# Fitting a minibinder to a charged helical surface

How does a small protein grip a surface crowded with charge? This site, on a Nocardia protein containing a transcription elongation factor GreA/GreB N-terminal domain, offered glutamate-rich helices interspersed with arginines and aliphatic side chains. Covering its nonpolar patches meant also accommodating charged neighbours that are costly to strip of water.

The target sequence, possibly one domain of the protein: MTRTGAELARLREERAELERTRTELARSIERVARVGSPAQGEEYVAAREEKALVQTRLDEIDAILDEG

The starting binder, 86 residues long: MSKRERLERAIERLRRRIARGEAEAAGAGRPRLLIQPIPEALELIVELAPEDLSPEERRLYEEAARLLRRARRQFREQFEALRRAN

This is the structural model for those sequences.
Amino acid sequence: MTRTGAELARLREERAELERTRTELARSIERVARVGSPAQGEEYVAAREEKALVQTRLDEIDAILDEG
Amino acid sequence: MSKRERLERAIERLRRRIARGEAEAAGAGRPRLLIQPIPEALELIVELAPEDLSPEERRLYEEAARLLRRARRQFREQFEALRRAN
Repeated sequence: MTRTGAELARLREERAELERTRTELARSIERVARVGSPAQGEEYVAAREEKALVQTRLDEIDAILDEG
Repeated sequence: MSKRERLERAIERLRRRIARGEAEAAGAGRPRLLIQPIPEALELIVELAPEDLSPEERRLYEEAARLLRRARRQFREQFEALRRAN
């Protein structure tokens, strides 16, 4: 492993930001689902895909931090 | 806040987010995921019904929607760059 303490600190900061973003996305997705407009269906699908990508990155960071 | 003001604010924030993403892509550092203020813009675009907007408000709505899609494309490109770097 070649990661420094500074690199780990940046990853922890990124994780914290992504956790907040995941929470905001989840709330937005929930509100959009309640509106139920077919015209906004593409935006709903896109938001769910983005939340999944954020979760994937969070899992990657957690794996790195568990090694350290 | 009026519909116009909300749309103008969303546009300004999306433009700043897109500019940050362009700067990240040009930098030598490790790629980052940038998602703010995508959730706020999503809520606004879904909340407003374009058929109920004035011509000026609709123009702003369409601009916000275009910027949201651009920010989302940029987000996916950032994710792909991260995967290549790892």

All structures and binding effects here were computed, not measured. Each design made one substitution in the incumbent, the best binder up to that point.

## Arg30Asp

Binder Arg30 sat in a loop near two like charges, target Arg3 and Arg57. With aspartate there, the modelled interface deteriorated, and no reliable pose emerged. The site's overall acidity may have mattered more than those two neighbours.

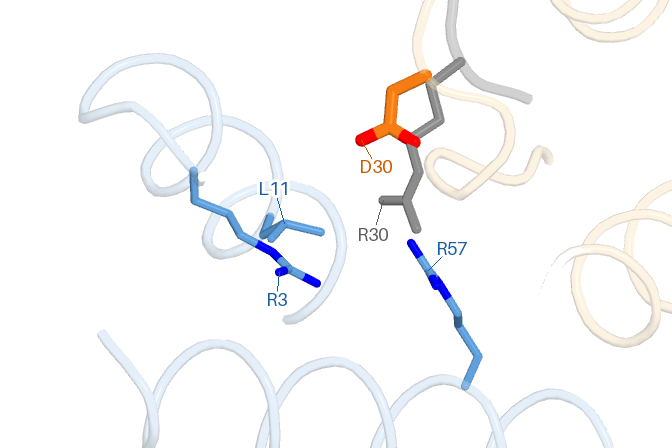
Arg30Asp, with the old side chain gray, the new one orange, and target Arg3, Leu11 and Arg57 blue. Only one of the repeated predictions is pictured each time, with dashes for its possible hydrogen bonds; the discussion ignores those that don't recur across predictions.

## Tyr61Arg

Tyr61, in the binder's third helix, only grazed target Gln40. Arginine left the modelled interface about the same. It found no lasting partner, suggesting a peripheral position, and the incumbent stayed.

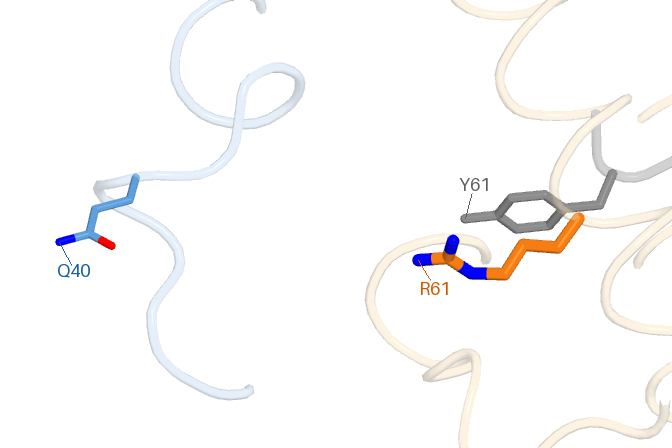
Tyr61Arg beside target Gln40.

## Arg72Gly

On the same helix, binder Arg72 formed salt bridges with target Glu43 and Glu50 and rested against Ala46. The modelled interface deteriorated with glycine, leaving no dependable pose. Losing the charge pairs probably hurt, and glycine may also have loosened the helix.

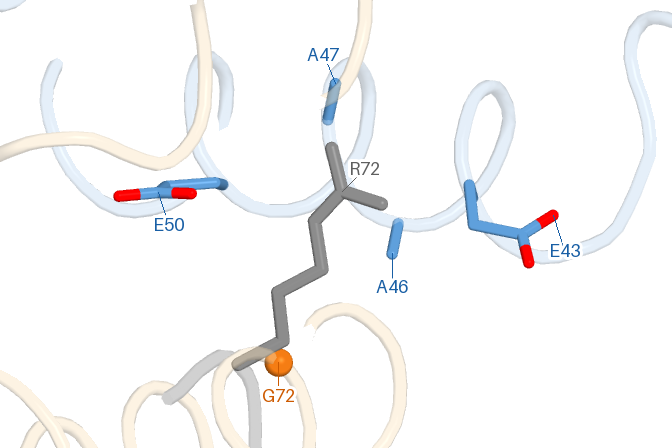
Arg72Gly with target Glu43, Ala46, Ala47 and Glu50.

## Leu48Arg

Binder Leu48 lay in a loop, without sustained contact with the target. When it became arginine, the modelled interface deteriorated, and the binder could not be placed reliably. The contacts did not explain this, though an effect on the binder's own fold was possible.

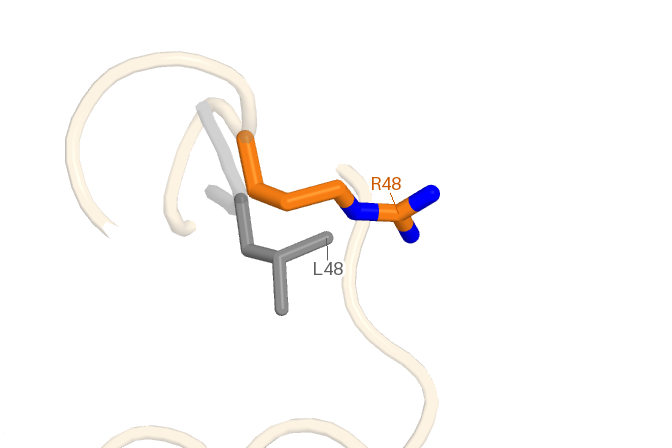
Leu48Arg, with no target residue near enough to draw.

## Phe79Asp

Phe79, on the binder's third helix, leaned on target Leu53 and Thr56. Exchanging it for aspartate made little difference to the modelled interface. Aspartate still reached Leu53, while binder Glu43 gained a salt bridge to target Arg27. The ring seemed dispensable, but the substitution was not kept.

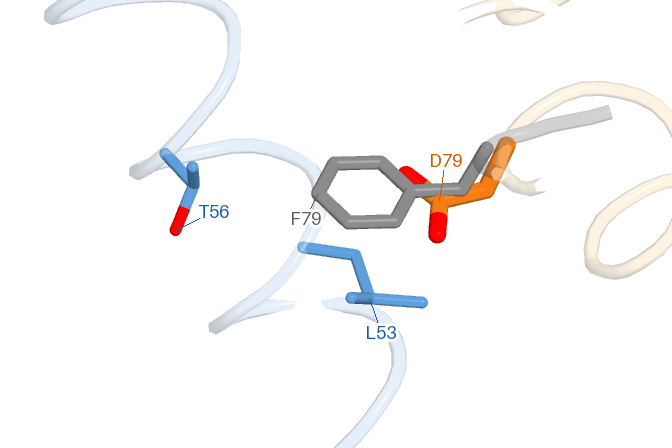
Phe79Asp near target Leu53 and Thr56.

## Pro39Val

In the binder's second helix, Pro39 lay against target Glu24 and Leu25, with a backbone hydrogen bond to Ser28. Valine improved the modelled interface greatly, and this design became the incumbent.

Val39 met target Leu25 and Ser28, and the pose shifted. Binder Leu33 gained packing and a backbone hydrogen bond with target Glu17, while binder Ile35 reached target Glu24. Proline constrains the backbone and lacks an amide hydrogen, so replacing it may have let this whole stretch settle more favorably.

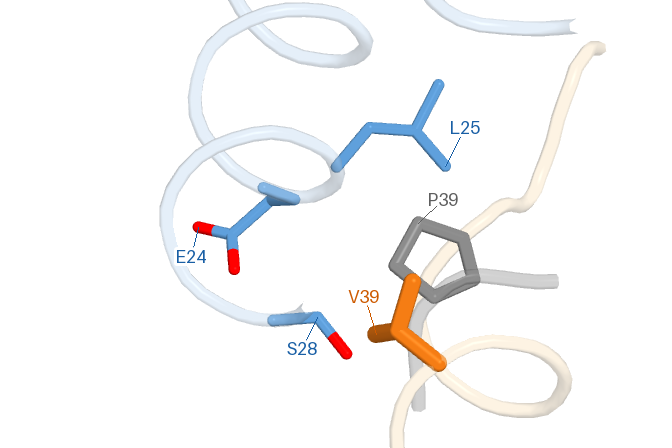
Pro39Val with target Glu24, Leu25 and Ser28.

## Arg76Lys

In the new incumbent, third-helix Arg76 formed a salt bridge with target Glu50. On substitution with lysine, the modelled interface deteriorated. Lysine held no stable contact, and binder Leu68 lost touch with target Glu43. Charge alone was apparently insufficient without arginine's longer reach and broader hydrogen-bonding group.

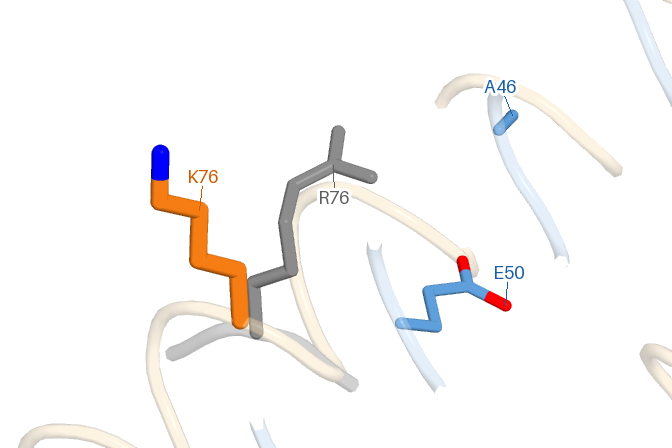
Arg76Lys beside target Ala46 and Glu50.

## Phe79Ile

In the shifted pose, binder Phe79 touched target Leu18, Leu53, Val54 and Arg57. The modelled interface improved with isoleucine, which was carried forward alongside Val39.

Ile79 merely brushed target Leu53 and Val54. Among the changes nearby, binder Leu33 reached target Leu18, binder Phe75 reached target Val54, and binder Asn86 moved its hydrogen bond from target Glu14 to Arg57. Removing a rigid ring may have let the neighbours fit better.

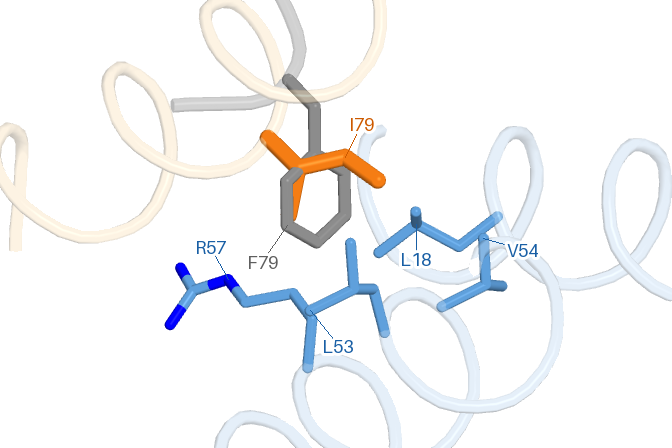
Phe79Ile among target Leu18, Leu53, Val54 and Arg57.

## Phe75Tyr

One helical turn away, binder Phe75 sat against target Thr21, Glu50 and Val54. Tyrosine added a hydroxyl, and the modelled interface deteriorated sharply. No trustworthy pose remained. Perhaps the hydroxyl lacked room, or was buried without a suitable partner.

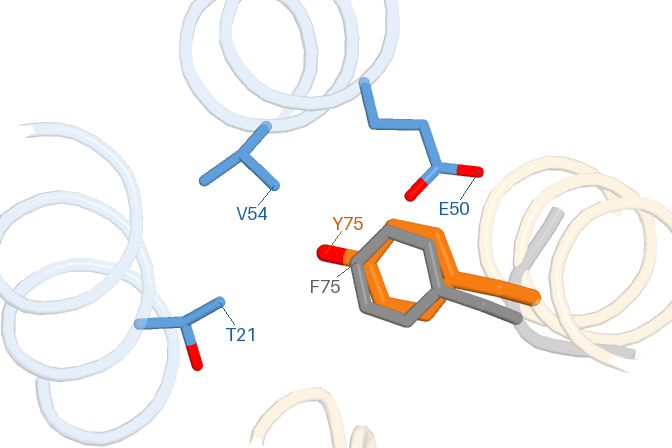
Phe75Tyr with target Thr21, Glu50 and Val54.

## Ile79Met

Binder Ile79 made only light contact with target Leu53 and Val54. With methionine, the modelled interface held level, so isoleucine stayed. Met79 touched target Leu18, Leu53, Val54 and Arg57, as phenylalanine had. The earlier gain therefore seemed to come from shedding the ring's shape, more than from giving up its contacts.

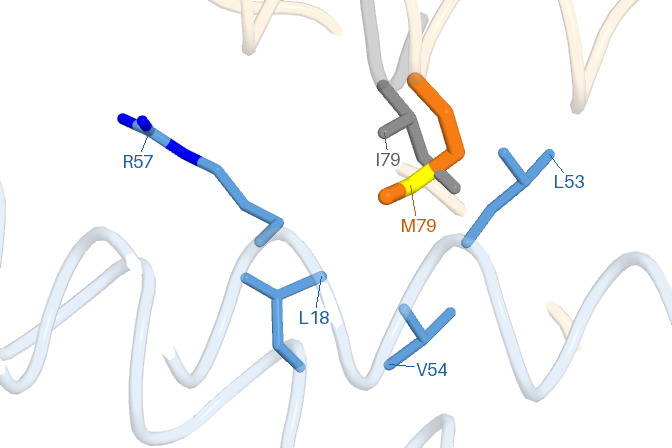
Ile79Met among target Leu18, Leu53, Val54 and Arg57.

## Pro31His

Pro31, in a binder loop, skimmed target Glu17. Histidine left the modelled interface essentially unchanged and was not retained. Its contact with that glutamate was similarly faint, suggesting that neither side chain contributed much.

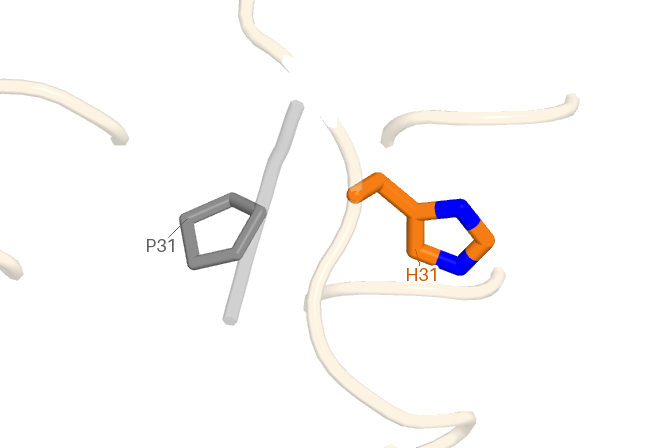
Pro31His, with no target residue close enough to be drawn.

## Phe75His

Binder Phe75, still nestled against target Thr21, Glu50 and Val54, next became histidine. A large deterioration of the modelled interface followed, with no reliable placement of the binder. Both a larger and a smaller ring bearing polar atoms had now failed, pointing to a preference for phenylalanine's nonpolar surface.

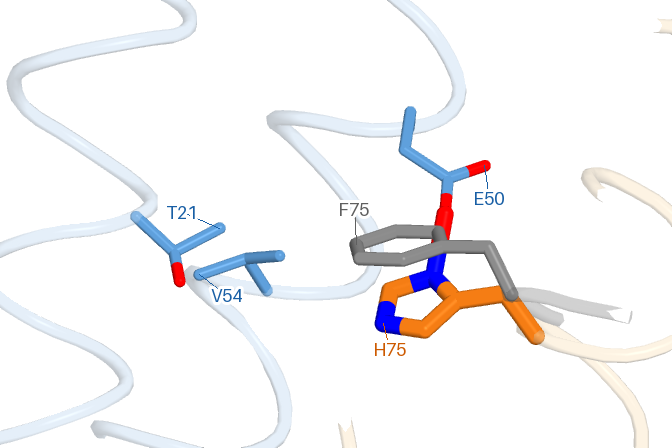
Phe75His with target Thr21, Glu50 and Val54.

## Arg83Trp

Late in the third helix, binder Arg83 lay along target Arg57 and formed a salt bridge with Glu60. Tryptophan made the modelled interface deteriorate severely. It kept the Arg57 contact but lost the charge pair, for which aromatic bulk was apparently a poor replacement.

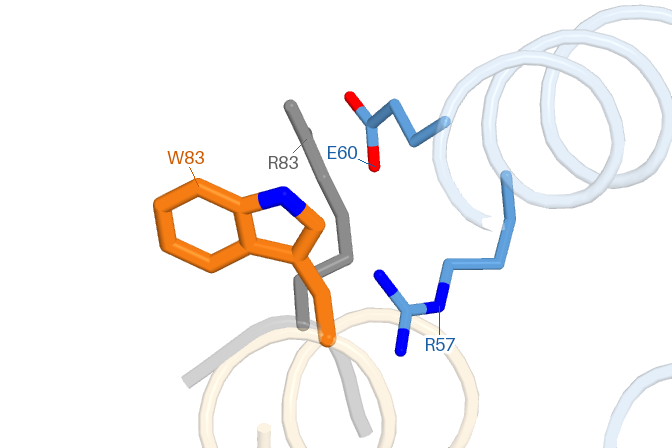
Arg83Trp beside target Arg57 and Glu60.

## Asn86Asp

The binder's terminal Asn86 hydrogen-bonded to target Arg57. The modelled interface was much the same with aspartate, and the incumbent stood. Asp86 formed a salt bridge with Arg57 but sat near target Glu14, so attraction and repulsion may have cancelled. Binder Arg30 also lost its bridge to target Glu17 and approached target Arg10.

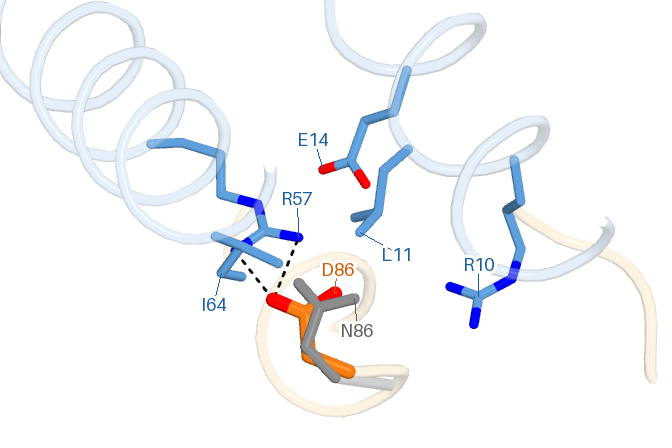
Asn86Asp with target Arg10, Glu14 and Arg57 among the residues drawn.

## Leu42Arg

On the second helix, binder Leu42 contacted target Val32 and Glu43. Arginine improved the modelled interface and joined Val39 and Ile79 in the incumbent.

Arg42 preserved both contacts, reached target Ala47, and formed salt bridges with target Glu43 and Glu50. Meanwhile, binder Arg72 traded its bridge to target Glu50 for one to Glu42. A polar group probably suited this acidic patch better than leucine's hydrocarbon tip.

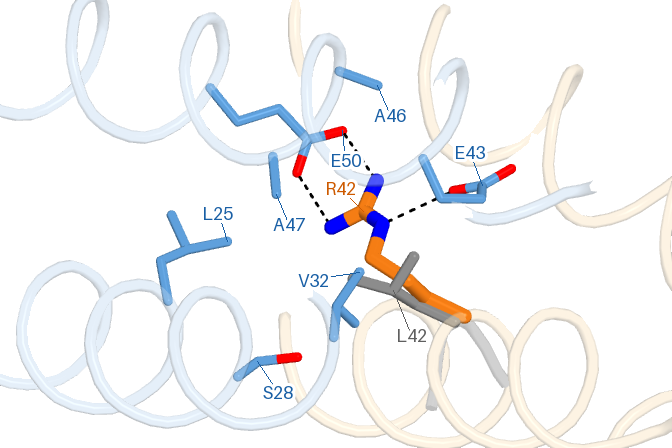
Leu42Arg with target residues including Val32, Glu43, Ala47 and Glu50.

## Ile35Val

Binder Ile35, also on the second helix, covered target Thr21, Glu24 and Leu25. Shortening it to valine produced no clear change in the modelled interface, and isoleucine remained. Valine reached the same partners, so the extra carbon appeared unnecessary.

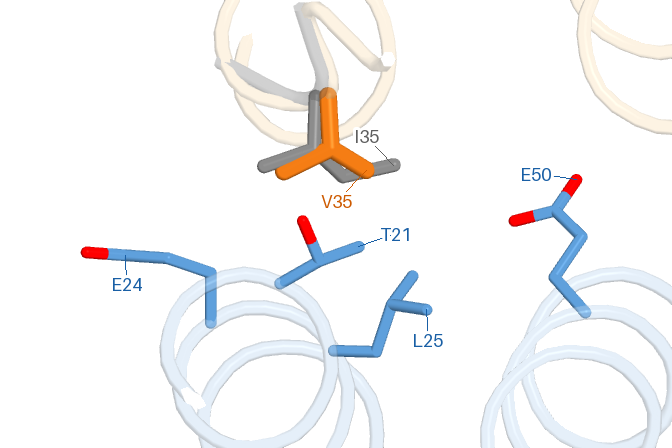
Ile35Val with target Thr21, Glu24, Leu25 and Glu50.

## Arg42Ser

Binder Arg42 bridged target Glu43 and Glu50 while touching Val32 and Ala47. With serine, the modelled interface stayed about level, and arginine was retained.

Ser42 hydrogen-bonded to target Glu43, binder Arg72 recovered its bridge to target Glu50, and binder Arg76 paired with target Glu49. A polar partner for target Glu43 may thus have been enough, with neighbouring arginines serving the other glutamates.

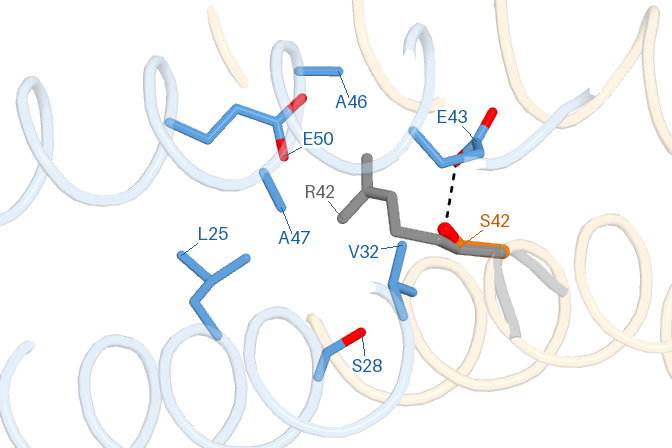
Arg42Ser with target residues including Val32, Glu43, Ala47 and Glu50.

## Pro39Val/Leu42Arg/Phe79Ile

The best design carried these three substitutions, and its modelled interface was greatly improved over the start.

Its sequence: MSKRERLERAIERLRRRIARGEAEAAGAGRPRLLIQPIVEARELIVELAPEDLSPEERRLYEEAARLLRRARRQFREQIEALRRAN

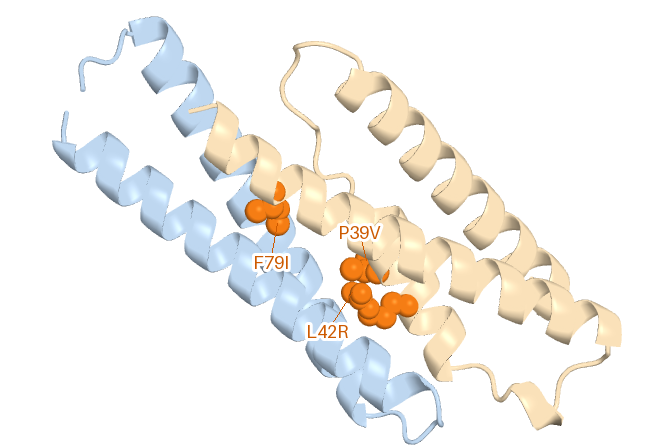
The final complex, with the target pale blue, the binder pale orange, and the Pro39Val/Leu42Arg/Phe79Ile side chains as orange spheres.

So what did this target want? The predictions favored nonpolar contacts along its helices. Binder Phe75, against target Thr21, Glu50 and Val54, tolerated neither polar ring tried. Valine served far better than proline at binder position 39, isoleucine or valine suited 35, and isoleucine or methionine suited 79. Binder Leu33 and Val46 extended the packing, though neither was varied.

Around those contacts, the predictions favored partners for the target's glutamates: arginine at binder positions 30, 72, 76 and 83, and arginine or serine at 42. In the final model, binder Arg30 paired with target Glu13 and Glu17, while binder Arg76 lay against target Leu53, so its role may have gone beyond charge pairing.

The predictions argued against replacing those four arginines in the ways tried, even with lysine at 76, and against arginine at 48 or a return to phenylalanine at 79. Extra contacts alone did not guarantee better predicted binding.